# Design review: a minibinder against a Bradyrhizobium Mov34/MPN/PAD-1 family protein

Target sequence: MQGLAAWISSPSLEKLRGDADRFYPNETGGVLTGYWADDANVVITAVMGAGPAAVHKRYSYKHDHVWEAAQIGLEYERSGRTNVYVGDWHTHPDALSGRLSGTDKRALRRVLLSRDARLSKVLMLVLFGRPQEWRADVRVAEFRRVSAWRWRRSLSIESARLQRYD

Starting binder sequence, 87 residues: MLTKEEKFDSLSALVDDGPSVHVNQGATLEEIIEVLIELAEDEGIVIEKEKIIAIFGDPELLAKIMSEHDNEDDAFDYIVENYFLKN

A model of the two together, with the target as the first chain:
């Protein structure tokens, strides 16, 4: 049985780790662009860091959504309209794992509900740990079902292997 | 003016944030209270700190609730419905 994989270049991974170092002990983050090669493989072709209006705190990160949307659009055009938004990334300084917080899950739910994104799946990459020792957990979220007694659909969140393609 | 669905969604995320900050990053109960109140204020929600303490200051209660549900999301929704939205 073949599991989910996310593919990333060494330069992109080092950019994420460098941003994580720079903002430690506060969180940072941004967006991931690329494409789904098939149902089990997503390729991350570009990574974007924090925009100027992002808020970096010890236990939370607030995206600069306007800036991020512009960067996604520029990458879409630069790539000849092949690279699209595939997910978010952020850091959990001093964390023991890349467990998603409730705020993280809410953000994923909002992306999946967005009509503009038209996504059935969304990636979340979490760097956790300390400067120069960052580890990564990668997960893919999608909706499962809605029950009558619940106000919203539950997420199915599955781990993906992080692989380098260079 | 938050809709009922929006308030529920925000509260469910905040309930999940407590275990993430506490267990995973080693925050104290006092830090959890501060972080959750701050995050709630960002969403326009006021939470009484006594409600945070009632759940996150009682690890046996929280563990019992988690064990009584099929998954974390169901447990968090239960906590919101029964501890944050009632009374």
């Amino acid at each position: 049985m073949q599991g989910l994989a996310a593919w990333i270049s060494s330069p992109s991974l080092e950019k994420l780790r460098g941003d994580a170092d720079r903002f430690y002990p506060n969180e940072t983050g941004g967006v991931l662009t690329g494409y789904w090669a098939d149902d089990a493989n997503v390729v991350i072709t570009a990574v974007m860091g924090a925009g100027p209006a992002a808020v970096h705190k010890r236990y939370s990160y607030k995206h600069d959504h306007v800036w991020e949307a512009a960067q996604i659009g520029l990458e879409y055009e630069r790539s000849g309209r092949t690279n699209v938004y595939v997910g978010d990334w952020h850091t959990h300084p001093d964390a023991l794992s890349g467990r998603l917080s409730g705020t993280d899950k809410r953000a994923l739910r909002r992306v999946l509900l967005s009509r503009d994104a038209r996504l059935s799946k969304v990636l979340m990459l979490v760097l956790f740990g300390r400067p120069q020792e960052w580890r990564a957990d990668v997960r893919v979220a999608e909706f499962r079902r809605v029950s009558a007694w619940r106000w919203r659909r539950s997420l199915s969140i599955e781990s993906a292997r992080l692989q380098r393609y260079d | 003016m938050l809709t009922k669905e929006e308030k529920f969604d925000s509260l469910s995320a905040l309930v999940d944030d407590g275990p993430s900050v506490h267990v995973n990053q080693g925050a104290t109960l006092e830090e959890i209270i501060e972080v959750l109140i701050e995050l709630a204020e960002d969403e326009g929600i006021v939470i009484e700190k006594e409600k945070i303490i009632a759940i996150f200051g009682d690890p046996e209660l929280l563990a019992k609730i988690m064990s009584e549900h099929d998954n974390e999301d169901d447990a968090f929704d239960y906590i919101v419905e029964n501890y944050f939205l009632k009374n």

The site on this Mov34/MPN/PAD-1 family protein spanned three stretches of its chain. A loop from Lys57 to Lys62 presented Tyr59. A longer segment ran from His92 through a loop containing Ala95, Ser97 and Arg99, then into a helix bearing Gly102, Thr103, Lys105, Arg106 and Arg110. The third stretch comprised Arg150, Trp151, Arg152 and Arg153. The binder faced these with its helices 1, 2 and 5.

All structures and binding effects described here were predicted by a model and are not experimental results. Each design made one replacement in the incumbent, the best binder up to that point, and was compared with it.

## Helix 1 against the target helix

Asp17Tyr replaced a binder aspartate that lay against target Gly102 and Thr103, hydrogen bonding to the backbone of both and to the Thr103 side chain. The result was a predicted loss, and the model could not place the binder with confidence. A small carboxylate is well suited to accepting hydrogen bonds from backbone amides near the start of a helix, a role that a bulky phenol probably could not fill.

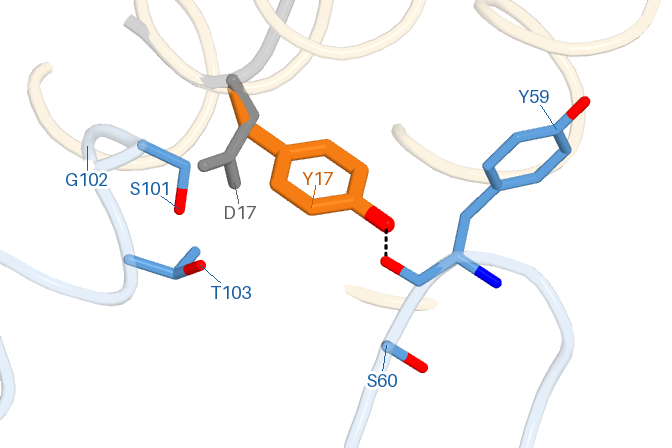
Asp17Tyr beside target Ser101, Gly102 and Thr103, with the old side chain in gray, the new one in orange and target residues in blue. Only one of the repeated predictions is pictured each time, with dashes for its possible hydrogen bonds; the description keeps to bonds found in a majority of the models.

Two turns earlier, Asp9Trp changed a binder residue that formed salt bridges with target Arg106 and Arg152 and rested against the latter. This design was predicted to bind more weakly, with no reliable arrangement of the complex. Tryptophan can stack on arginine, but that possibility apparently did not make up for the lost charge pairing.

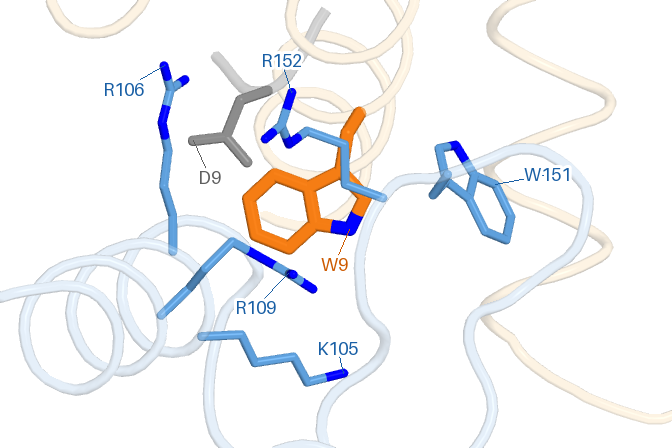
Asp9Trp with target Arg106, Trp151 and Arg152.

Between those positions, Ala13Lys lengthened a side chain that sat against target Gly102 and Arg106. The modelled interaction became much weaker, and the binder's position was uncertain. Lysine probably needed more room than this close approach allowed, while also bringing positive charge toward a basic helix. The starting binder remained the incumbent.

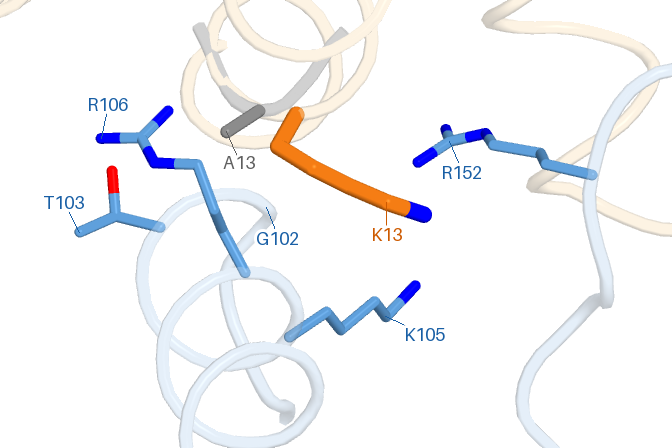
Ala13Lys facing target Gly102, Lys105 and Arg106.

## Helix 2 at target Tyr59

Val35Leu added a carbon to a helix 2 side chain that touched target Tyr59. It brought a large predicted gain and became the incumbent. Leu35 still met Tyr59, and its longer reach may have improved the fit against the ring. Elsewhere, binder Asp16 gained a hydrogen bond to the target's Gly102 backbone and lost its salt bridge to Lys105, while binder Ser20 stopped leaning on target Ser101.

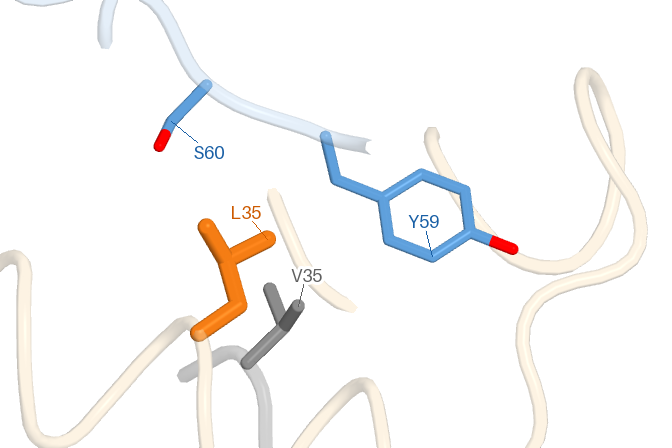
Val35Leu next to target Tyr59 and Ser60.

## Helix 1 along the target's central loop

Asp16Thr removed the charge from a binder residue that paired with target Arg99 and both touched Gly102 and hydrogen bonded to its backbone. Predicted binding was essentially unchanged, so the replacement was not kept. Thr16 preserved the backbone hydrogen bond, although binder Ala13 lost contact with target Gly102 and binder Ser20 lost a hydrogen bond to target Arg99. A small polar side chain seemed sufficient here, even without the salt bridge.

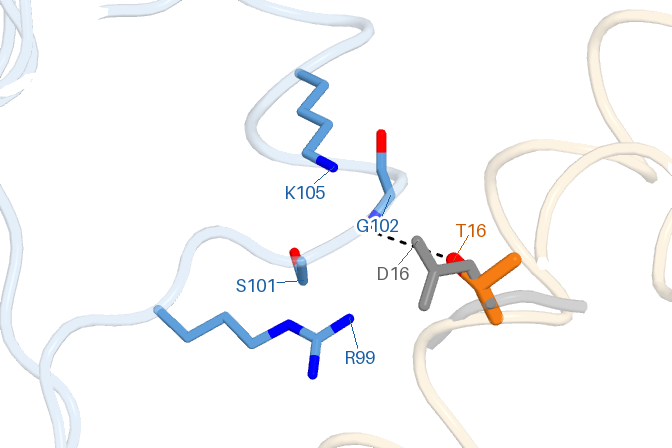
Asp16Thr among target Arg99, Ser101, Gly102 and Lys105.

Asn24Met altered a binder residue that lay against target Ala95 and hydrogen bonded to the Ser97 side chain and the backbones of Leu96 and Ser97. Its own backbone also bonded to that of Leu96. The replacement was expected to reduce affinity greatly, and no dependable binding geometry emerged. Methionine lacks the donor and acceptor of an amide, which probably held the binder in register with this loop.

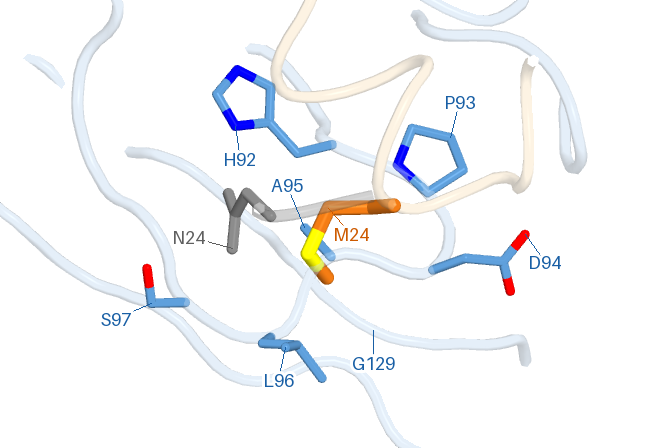
Asn24Met, overlaid on the incumbent's pose, with target Ala95, Leu96 and Ser97.

## Around target Lys57, Tyr59 and Ala95

In helix 2, Glu38Val replaced a glutamate that ran alongside target Lys57 and formed a salt bridge with it. The modelled interaction weakened. The binder adopted a different pose, in which Val38 had no consistent partner on the target. The long acidic side chain may have helped orient this edge of the interface.

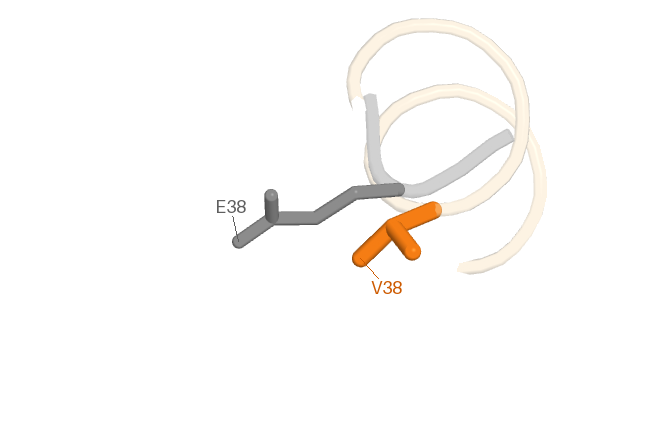
Glu38Val, with the earlier binder superimposed on the new pose.

Ala27Ser added a hydroxyl to a binder loop residue whose small side chain was in contact with target Tyr59. A large predicted loss followed, and the model did not settle on a trustworthy complex. One possible cause was the cost of placing a polar group in a snug nonpolar contact, though the contacts alone did not explain so large an effect.

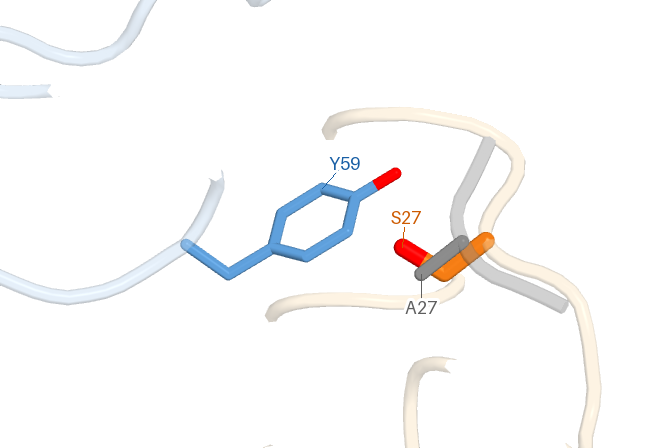
Ala27Ser, overlaid on the incumbent's pose, beside target Tyr59.

Glu31Met changed a helix 2 residue that both pressed against target Tyr59 and hydrogen bonded to it. The design was predicted to bind much more weakly and could not be positioned reliably. Methionine offers similar length but is a poor hydrogen bond acceptor, which suggested that the polar link to the tyrosine mattered.

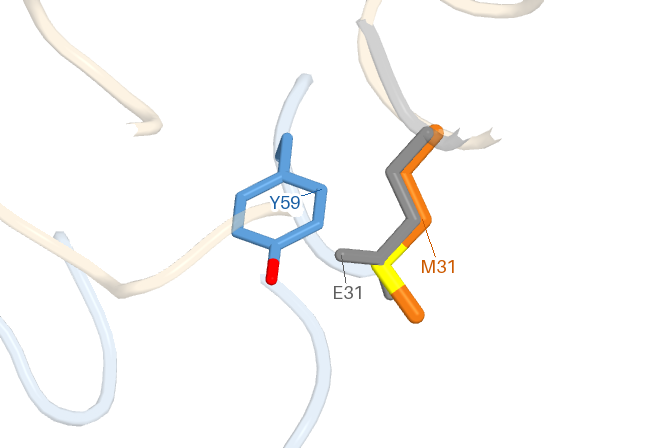
Glu31Met with target Tyr59.

Asn24Ile returned to the binder asparagine that touched target Ala95 and bonded to Leu96 and Ser97. It produced a large predicted loss, leaving the binding mode unresolved. Flexible methionine and branched isoleucine had now fared alike, pointing to the missing amide more than to a particular shape. The Val35Leu design remained the incumbent.

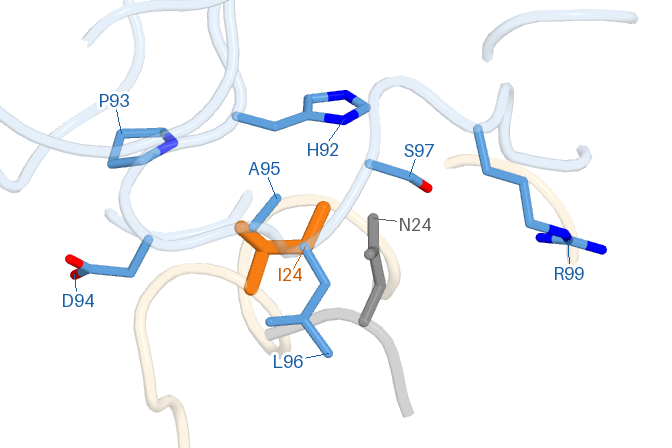
Asn24Ile, overlaid on the incumbent's pose, near target Ala95, Leu96 and Ser97.

## The later turns of helix 1

Pro19Tyr replaced a binder proline that had no persistent contact with the target. This design was predicted to bind much more tightly, and Val35Leu + Pro19Tyr became the incumbent. Tyr19 lay against target Arg99. Binder Asp16 regained its salt bridge to target Lys105, and binder Asp17 and Ser20 settled against target Gly102 and Ser101 respectively, while binder Asn24 lost its packing with target Ala95.

An aromatic face is a good partner for arginine, and removing a proline can also make a helix more regular. Either effect could have contributed, and this design did not separate them.

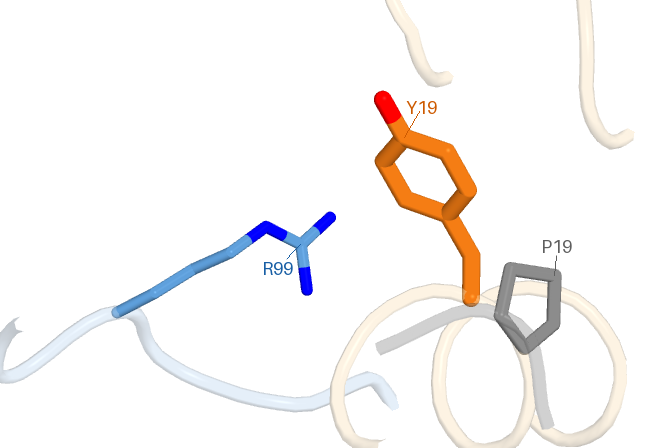
Pro19Tyr alongside target Arg99.

Gln25Trp enlarged a binder residue that touched target Tyr59 and Ala95 and hydrogen bonded to the Pro93 backbone. Expected affinity stayed about level, and glutamine was retained. Trp25 kept those interactions and also reached target His92 and Asp94. Binder Glu5 and Asp16 picked up contacts with target Trp151 and Ser101 respectively, while binder Asp17 lost its packing with target Gly102. The position evidently had room for a large ring, but the extra contact brought no predicted benefit.

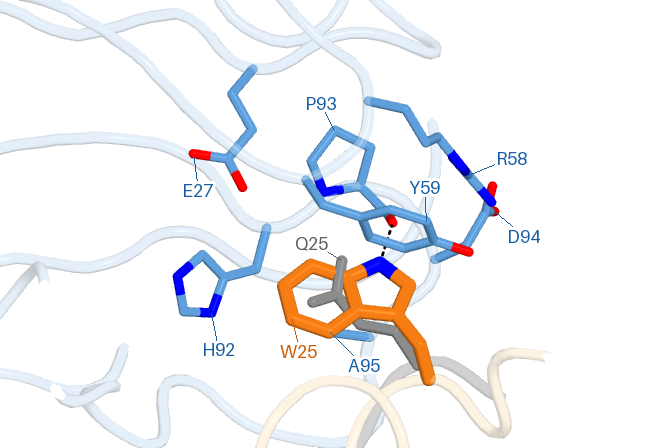
Gln25Trp with target Tyr59, His92, Pro93, Asp94 and Ala95.

Asp17Ile replaced the binder aspartate that now hydrogen bonded to target Ser101 as well as to Thr103 and the backbones of Gly102 and Thr103. The modelled interaction grew far weaker. Ile17 merely rested against Ser101, and a new salt bridge between binder Asp73 and target Lys105 did not compensate. As with tyrosine at this position, the likely cause was the loss of a compact carboxylate able to satisfy a cluster of donors.

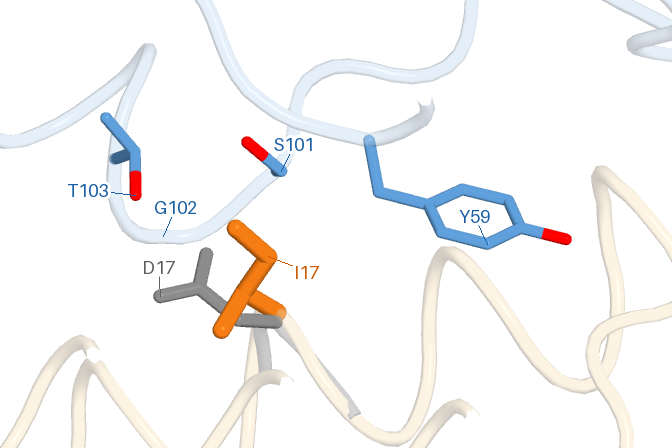
Asp17Ile facing target Ser101, Gly102 and Thr103.

## Helix 2 against the target helix

Leu39Val shortened a binder side chain that only grazed target Thr103. The replacement was expected to enhance affinity and joined Val35Leu + Pro19Tyr in the incumbent. Val39 made just glancing contact with target Thr103 and Arg106, so its own contacts did not explain the result.

Farther away, binder Phe8 and Asp9 came against target Arg150, and Asp9 gained a hydrogen bond to the target's Trp151 backbone, while binder Ala13 lost touch with target Arg106. The smaller residue may have let helix 1 seat differently.

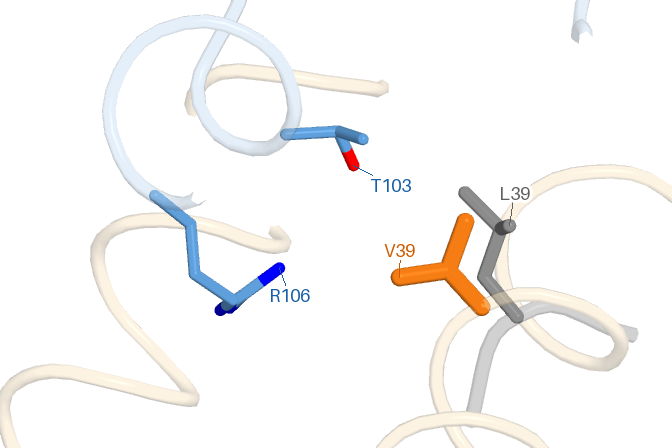
Leu39Val near target Thr103 and Arg106.

Glu43Lys reversed the charge of a binder residue that lay against target Arg106 and formed salt bridges with it and Arg110. The outcome was a predicted loss, and glutamate stayed. Lys43 sat close to both arginines, presumably turning attraction into repulsion. Binder Ala13 recovered its contact with target Arg106, but binder Phe8 and Asp9 lost their hold on target Arg150, including the Asp9 salt bridge.

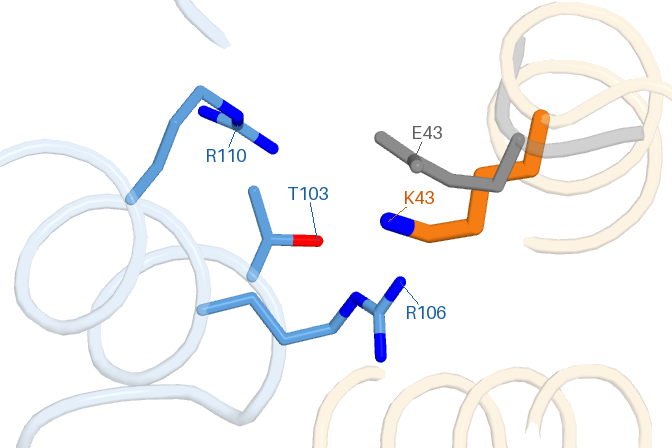
Glu43Lys with target Thr103, Arg106 and Arg110.

## Helix 1 near target Arg152

Asp16Ile changed a binder aspartate that, in this incumbent, touched target Gly102 and formed salt bridges with Arg99, Lys105 and Arg152. It was expected to reduce affinity sharply. Ile16 contacted target Ser101 and Gly102 but could not pair with the charges. Binder Phe8 and Asp9 parted from target Arg150, while binder Glu5 met target Trp151.

Since the similarly branched threonine had been tolerated, the loss of polarity seemed a better explanation than the loss of charge alone. Threonine was tried in an earlier incumbent, however, where Asp16 was less engaged in charge pairing.

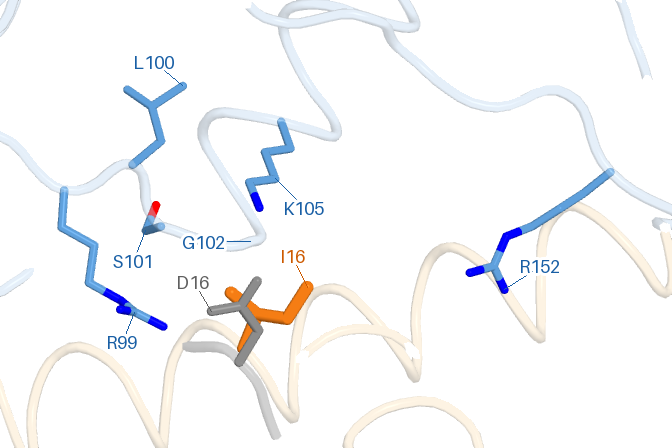
Asp16Ile among target Arg99, Ser101, Gly102, Lys105 and Arg152.

Ser12Asp placed an acid where a binder serine touched and hydrogen bonded to target Arg152. This design was predicted to bind more weakly and was set aside. Despite its complementary charge, Asp12 made no lasting contact with the target. Binder Phe8 and Asp9 lost their packing with target Arg150, and Asp9 its bond to the Trp151 backbone, although binder Ala13 again touched target Arg106. Another carboxylate between binder Asp9 and Asp16 may have crowded like charges together, or lacked the geometry to engage the arginine.

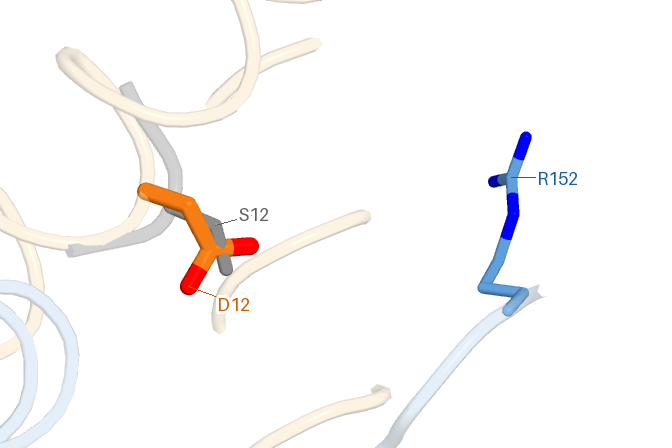
Ser12Asp beside target Arg152.

## The interface as a whole

The best design was Pro19Tyr + Val35Leu + Leu39Val. It was predicted to bind much more tightly than the starting binder, and its interface was modelled with confidence.

Final binder sequence: MLTKEEKFDSLSALVDDGYSVHVNQGATLEEIIELLIEVAEDEGIVIEKEKIIAIFGDPELLAKIMSEHDNEDDAFDYIVENYFLKN

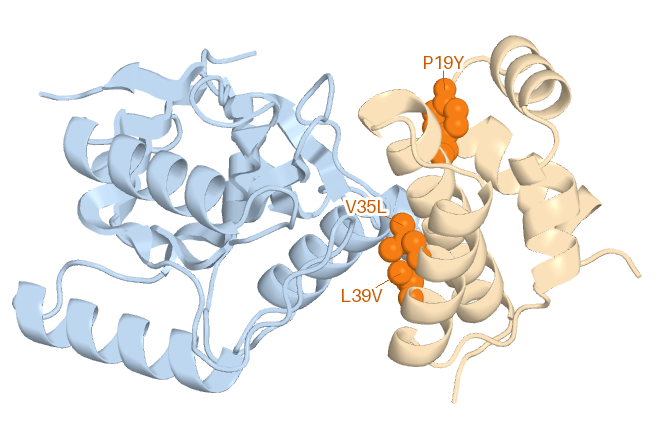
The whole complex, with the target in pale blue, the binder in pale orange and the side chains of Pro19Tyr + Val35Leu + Leu39Val as orange spheres.

The predictions favored a binder anchored by short polar side chains on helix 1: Asp17 at target Ser101, Gly102 and Thr103, and Asn24 at target Leu96 and Ser97. On the same helix, they preferred a small alanine at 13, serine over aspartate at 12, and a polar residue at 16. Tyrosine at 19, against target Arg99, was strongly preferred to proline, while position 25 accepted glutamine or tryptophan.

Around target Tyr59, the favored binder residues were leucine at 35 and alanine at 27 for nonpolar contact, with glutamate at 31 for a hydrogen bond. Valine was preferred to leucine at 39, probably for an indirect reason. Binder acids at 9, 38 and 43 suited target Arg150, Lys57 and the Arg106 and Arg110 pair respectively. The acids of helix 5 also met target arginines, but were never varied.

The predictions argued against trading these acids or polar anchors for hydrophobic side chains, adding a hydroxyl at binder position 27, or placing lysine near target Arg106. Even on this basic surface, they favored negative charge only where the side chain could engage a partner.